Interviewer: The site on this enterobacterial 3'-5' exoribonuclease features a phenylalanine in a loop, beside a helix flanked by acidic residues. Here are the sequences.

Target: MKHLMIDLETMDNKPTSAIASIGAVFFDPETGEMGEQFYQRVSLGSCVGHGLTMGSETVSWWMRQDAEARSELLNDDCLDLPLALANLESFITEHSDPSKVQVWGNGAAFDNVILRNASDKCGFADPLWYYWNDRDVRTVVELSKTLGLNVRNIIKFDGVKHHALYDAIHQAKVVSYVWMYLVKIASVK

Starting minibinder: GDEEFIKEAIDLLEKKIKRLLRRGKTYKQILRVFYRHAVELYQILKKHGVSAKSFRKFLKRLEKAFERIYKKHSGIGRRRRRRRRR

How does the binder sit there?

Designer: Its second helix lies across the target's Phe124 loop and the helix bearing Leu83, while its third reaches the loop from Asp76 to Asp80. All structures and outcomes here are computed predictions, with no binding measured.

Interviewer: What does Arg32Gln do? The binder's arginine forms a salt bridge with target Glu89, rests against Asp126 and hydrogen-bonds to its backbone.

Designer: The modelled interface improves greatly, making this mutant the current lead. Gln32 hydrogen-bonds to target Glu89 and the backbone of Ala125 and Asp126, and lies against Phe124. The binder's Arg36 gains a salt bridge to Asp126. A shorter, neutral side chain probably fits this loop more closely.

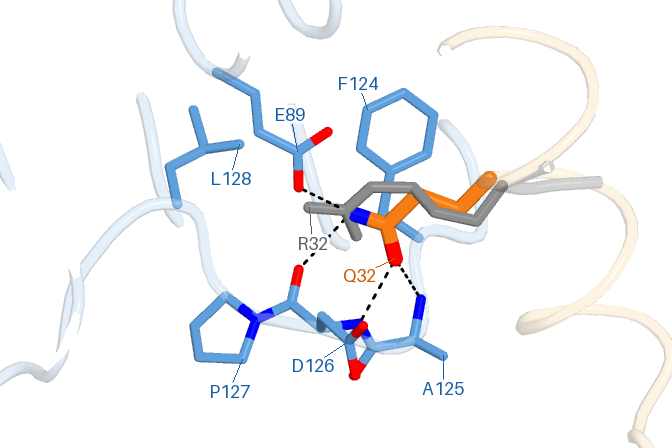
Arg32Gln near target Glu89, Phe124, Ala125 and Asp126, with the old side chain gray, the new one orange and target residues blue. The close-ups each come from a single predicted structure, whose polar contacts are dashed; a bond that most other predictions lack is treated as absent in the text.

Interviewer: And Tyr35Ile? That ring sits against the target's Pro82, Leu83 and Phe124.

Designer: It ranks far worse, and the binder cannot be placed with confidence. A short, branched side chain probably cannot span that hydrophobic patch as the ring does.

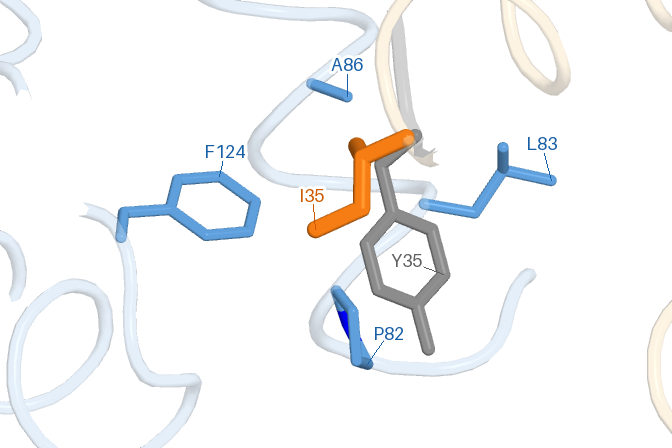
Tyr35Ile laid onto the earlier pose, by target Pro82, Leu83, Ala86 and Phe124.

Interviewer: What about Leu59Pro, where the leucine touches target Leu83?

Designer: Predicted binding is sharply reduced. Proline still reaches Leu83, but the binder's Phe55 no longer does. Proline lacks the backbone hydrogen a helix needs, so it may distort the third helix.

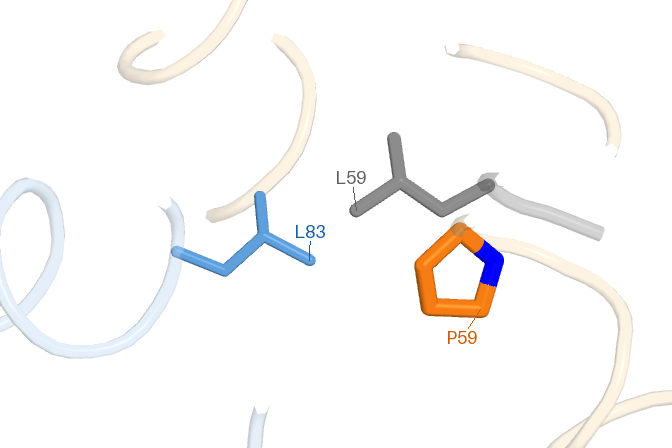
Leu59Pro beside target Leu83.

Interviewer: How does Tyr42Phe fare? The tyrosine leans on target Leu79.

Designer: Predicted binding is essentially unchanged, so the lead keeps tyrosine. Phenylalanine makes the same contact, suggesting that the hydroxyl adds little.

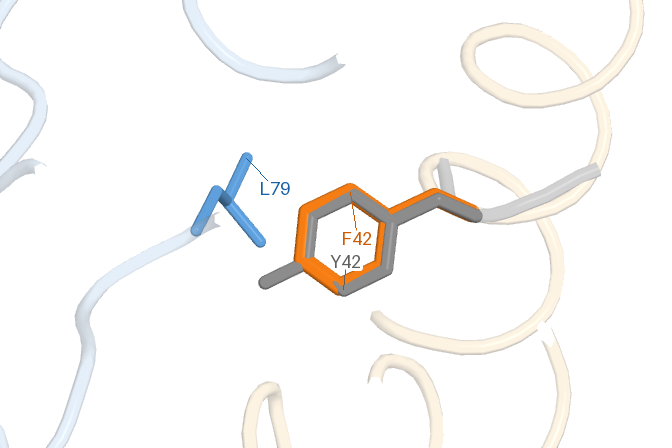
Tyr42Phe beside target Leu79.

Interviewer: Take Gln29Leu/Leu31Tyr/Ala52Asn/Leu59Val. The original residues touch target Ala125, Gly123, Asp77 and Leu83, respectively.

Designer: This is a poorer predicted binder. Leu29 stays on Ala125, Tyr31 meets Phe124, and Asn52 hydrogen-bonds to the Asp77 backbone. However, Val59 only grazes Leu83, the binder's Val39 leaves it, and Gln43 loses its bond to target Asn87. Looser packing around Leu83 could be responsible, but no substitution is isolated.

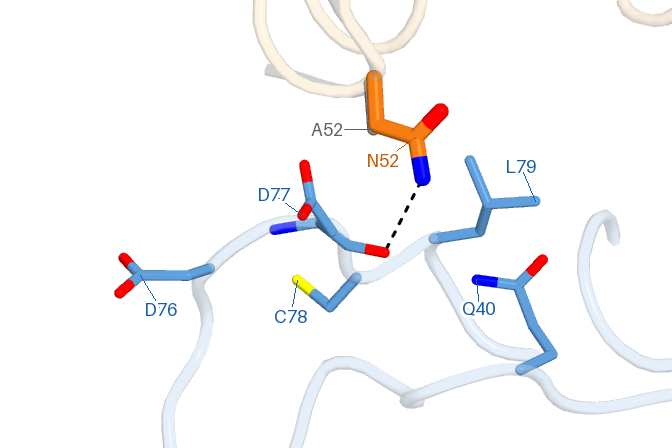
Ala52Asn near target Asp77, Cys78 and Leu79.

Interviewer: What happens with Leu31Asn/Gln32Glu/Tyr35Phe/Lys60Val? Leu31 touches target Gly123, Gln32 bonds to Glu89 and the Phe124 loop, Tyr35 covers the hydrophobic patch, and Lys60 pairs with Asp80.

Designer: The modelled interface deteriorates severely, leaving no reliable pose. Glu32 would bring negative charge near target Glu89 and Asp126, and Val60 cannot form a salt bridge. Both are plausible costs, though the substitutions cannot be judged separately.

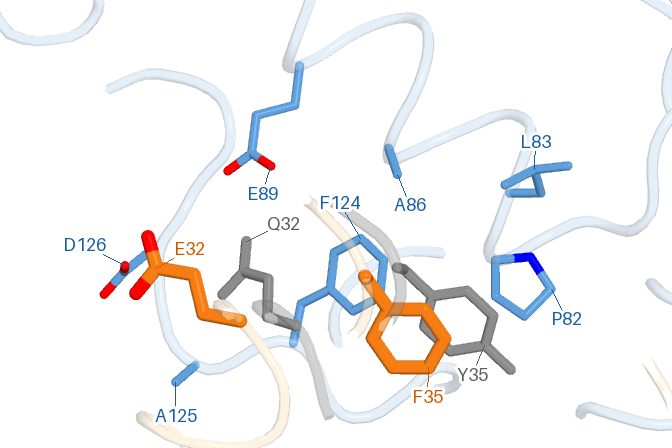
Tyr35Phe and Gln32Glu laid onto the earlier pose, near target Pro82, Glu89, Phe124 and Asp126.

Interviewer: Consider Lys28Thr/Gln32Ala/Arg36Pro/Ala38Asn. Lys28 rests on target Gly123 and Ala125, Gln32 holds that same loop, Arg36 pairs with Glu89 and Asp126, and Ala38 just brushes Leu83.

Designer: It is far inferior by the score, and its placement is uncertain. Proline may disrupt the second helix while removing Arg36's salt bridges, and alanine has no side-chain hydrogen bonds to offer. Any of the changes could contribute.

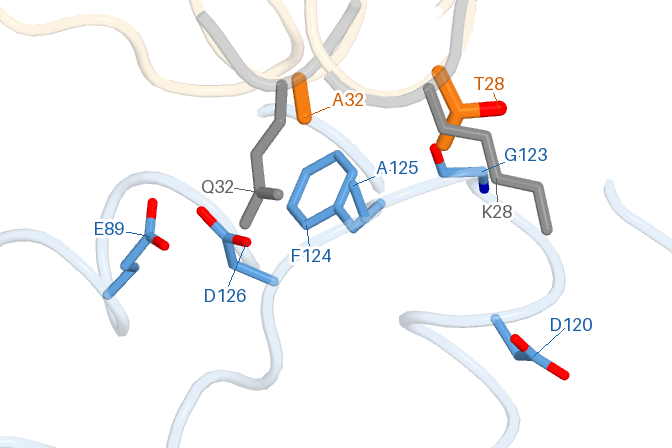
Gln32Ala and Lys28Thr laid onto the earlier pose, near target Glu89, Gly123, Ala125 and Asp126.

Interviewer: And Ile10Val/Glu14Asp/Gln43His/Ala52Asp? The first two positions make no lasting target contact, Gln43 hydrogen-bonds to target Asn87, and Ala52 touches Asp77.

Designer: This is a better predicted binder and becomes the current lead, with Gln32 retained. Val10 and Asp14 stay off the target, and His43 keeps the Asn87 bond. Asp52 hydrogen-bonds to target Gln40, makes a backbone hydrogen bond with Asp77, and nestles against Asp77, Cys78 and Leu79. The binder's Lys53 and Arg56 also gain backbone bonds in that loop. This network may outweigh the like charges of Asp52 and Asp77, but credit belongs to the whole set.

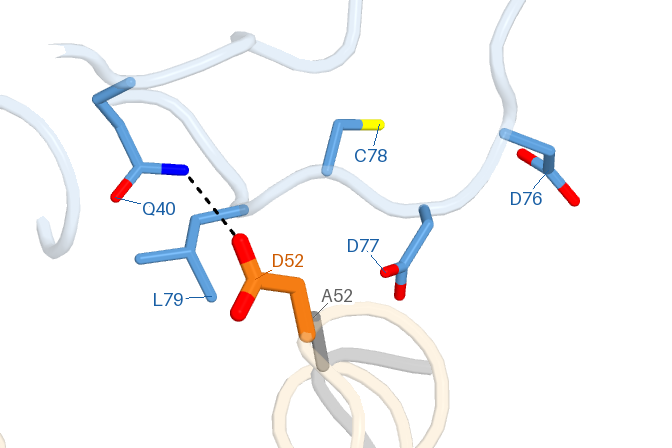
Ala52Asp near target Gln40, Asp77, Cys78 and Leu79.

Interviewer: What of Val39Ala? The valine contacts the target's Leu83, Ala86 and Asn87.

Designer: It ranks about level, so valine stays. Alanine keeps Ala86 and Asn87, although both it and the binder's Tyr35 lose Leu83. New contacts from Tyr42 to target Asn87 and Arg36 to Glu89 may compensate.

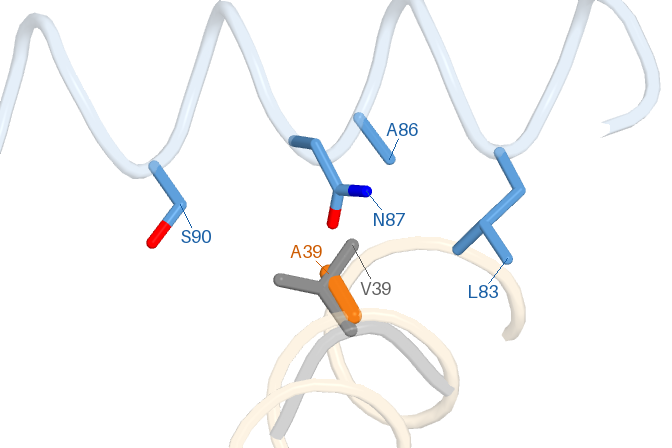
Val39Ala facing target Leu83, Ala86 and Asn87.

Interviewer: Does Lys64Pro matter? This lysine has no regular partner on the target.

Designer: Predicted binding holds steady, and the lead is unaltered. Proline makes no lasting contact either. It lies beyond the third helix's contacting stretch, where any distortion may matter less than at position 59.

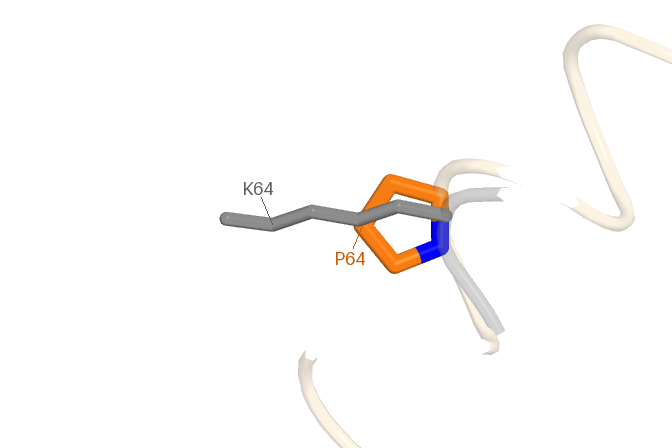
Lys64Pro, with no target residue near enough to draw.

Interviewer: How about Arg36Ile/Val39Met/Phe55Asn/Leu59Phe? Arg36 pairs with target Glu89 and Asp126, and the others all touch Leu83.

Designer: It ranks much worse, with no trustworthy arrangement of the complex. Isoleucine cannot make the salt bridges, Asn55 puts a polar group by Leu83, and the larger Met39 and Phe59 may crowd it. Their separate effects are unknown.

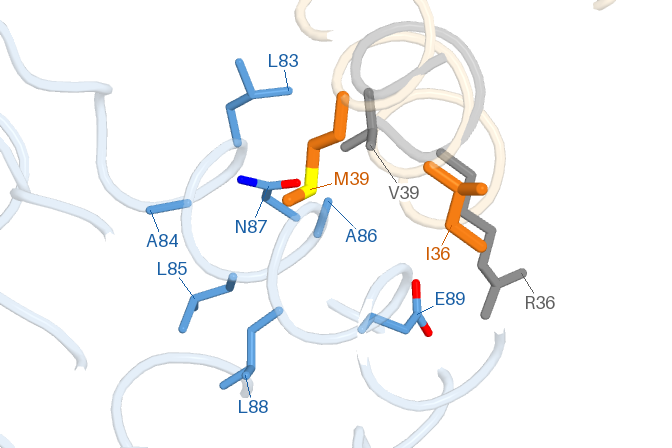
Val39Met and Arg36Ile laid onto the earlier pose, near target Leu83, Ala86, Asn87 and Glu89.

Interviewer: And Ala65Glu, at a position without sustained target contact?

Designer: The score barely moves, and alanine is kept. Glutamate also stays clear of the target, which probably explains why its charge is tolerated.

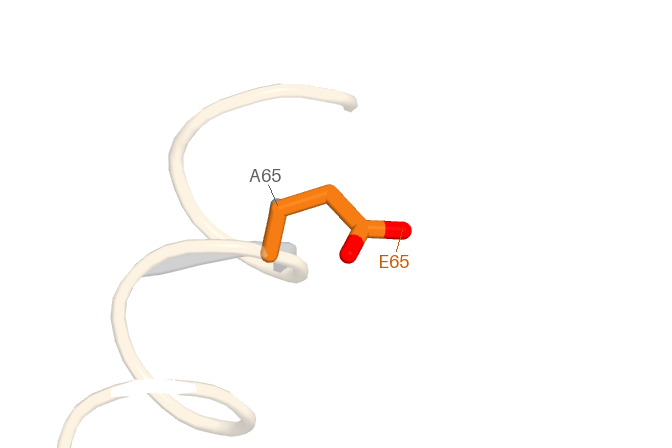
Ala65Glu, with no target residue within drawing range.

Interviewer: What does Gln32Thr do? The glutamine bonds to target Glu89 and the backbone of Ala125 and Asp126, and touches Phe124.

Designer: It is a comparable predicted binder, and Gln32 remains. Threonine keeps only the Ala125 backbone bond, while the binder's Tyr42 gains contact with target Asn87. Glutamine's other contacts therefore look dispensable. Its advantage over arginine may come from being smaller, neutral and able to bond to Ala125.

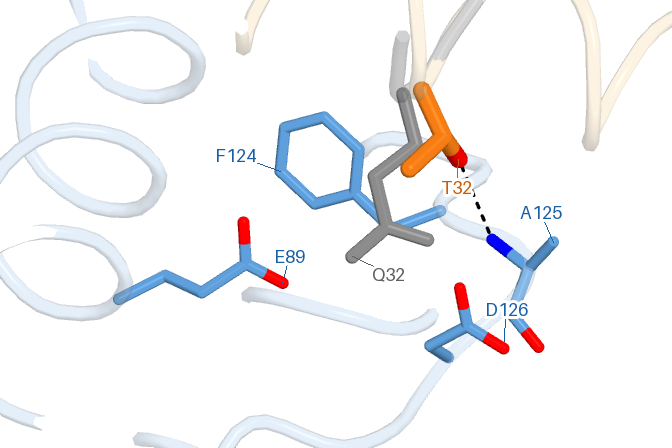
Gln32Thr near target Glu89, Phe124, Ala125 and Asp126.

Interviewer: What about Tyr42Ser, replacing the ring on target Leu79?

Designer: Predicted binding is reduced, so the lead stands. Serine has no stable contact, and the binder's Asp52 loses its bond to target Gln40 and its packing against Asp77 and Cys78. Since phenylalanine is tolerated, the ring's bulk probably covers Leu79 and supports the neighbouring contacts.

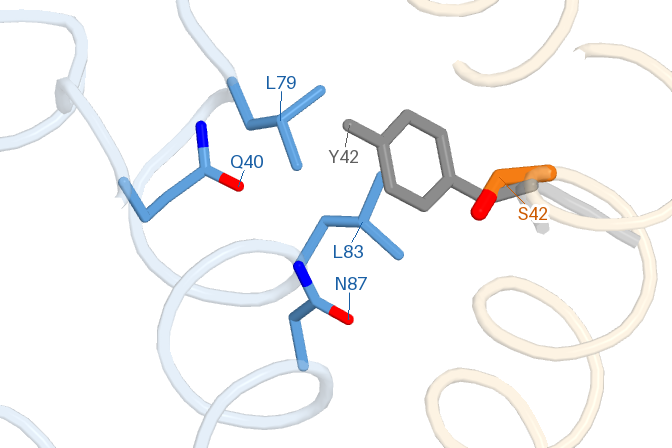
Tyr42Ser near target Gln40, Leu79, Leu83 and Asn87.

Interviewer: And Lys53Arg? The lysine rests on target Asp76, forms a salt bridge with it, and has a backbone hydrogen bond with Asp77.

Designer: It ranks much the same, leaving lysine in place. Arginine preserves both bonds, so either positive side chain seems to serve.

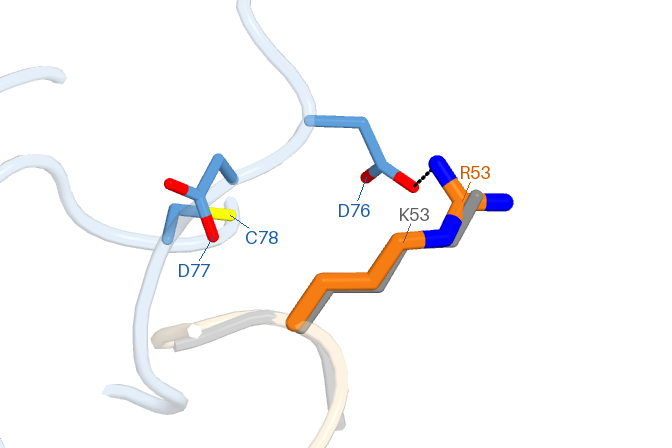
Lys53Arg near target Asp76, Asp77 and Cys78.

Interviewer: Which design comes out best overall?

Designer: The one carrying Ile10Val/Glu14Asp/Arg32Gln/Gln43His/Ala52Asp. It ranks far better than the start and has a confidently predicted interface.

Final sequence: GDEEFIKEAVDLLDKKIKRLLRRGKTYKQILQVFYRHAVELYHILKKHGVSDKSFRKFLKRLEKAFERIYKKHSGIGRRRRRRRRR

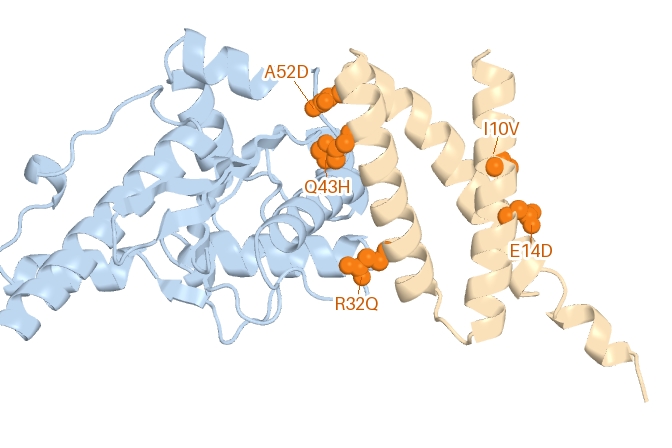
The final complex, with the target pale blue, the binder pale orange and side chains that differ from the start as orange spheres.

Interviewer: So what does this target want from a binder?

Designer: The predictions favor a hydrophobic centre with polar edges. The binder's Tyr35 spans target Pro82, Leu83 and Phe124, with Phe55 and Leu59 also covering Leu83. Position 42 suits an aromatic ring against Leu79, and position 39 accepts valine or alanine.

At the edges, they favor neutral, polar glutamine or threonine at 32, by the target's Ala125 backbone. Positive residues at 36, 53, 56 and 60 meet the target's Glu89, Asp126, Asp76 and Asp80. His43 and Asp52 supply hydrogen bonds, though their support comes only from a combined mutant.

They argue against arginine at 32, trading the rings at 35 and 42 for smaller side chains, and proline within the contacting stretch of a helix.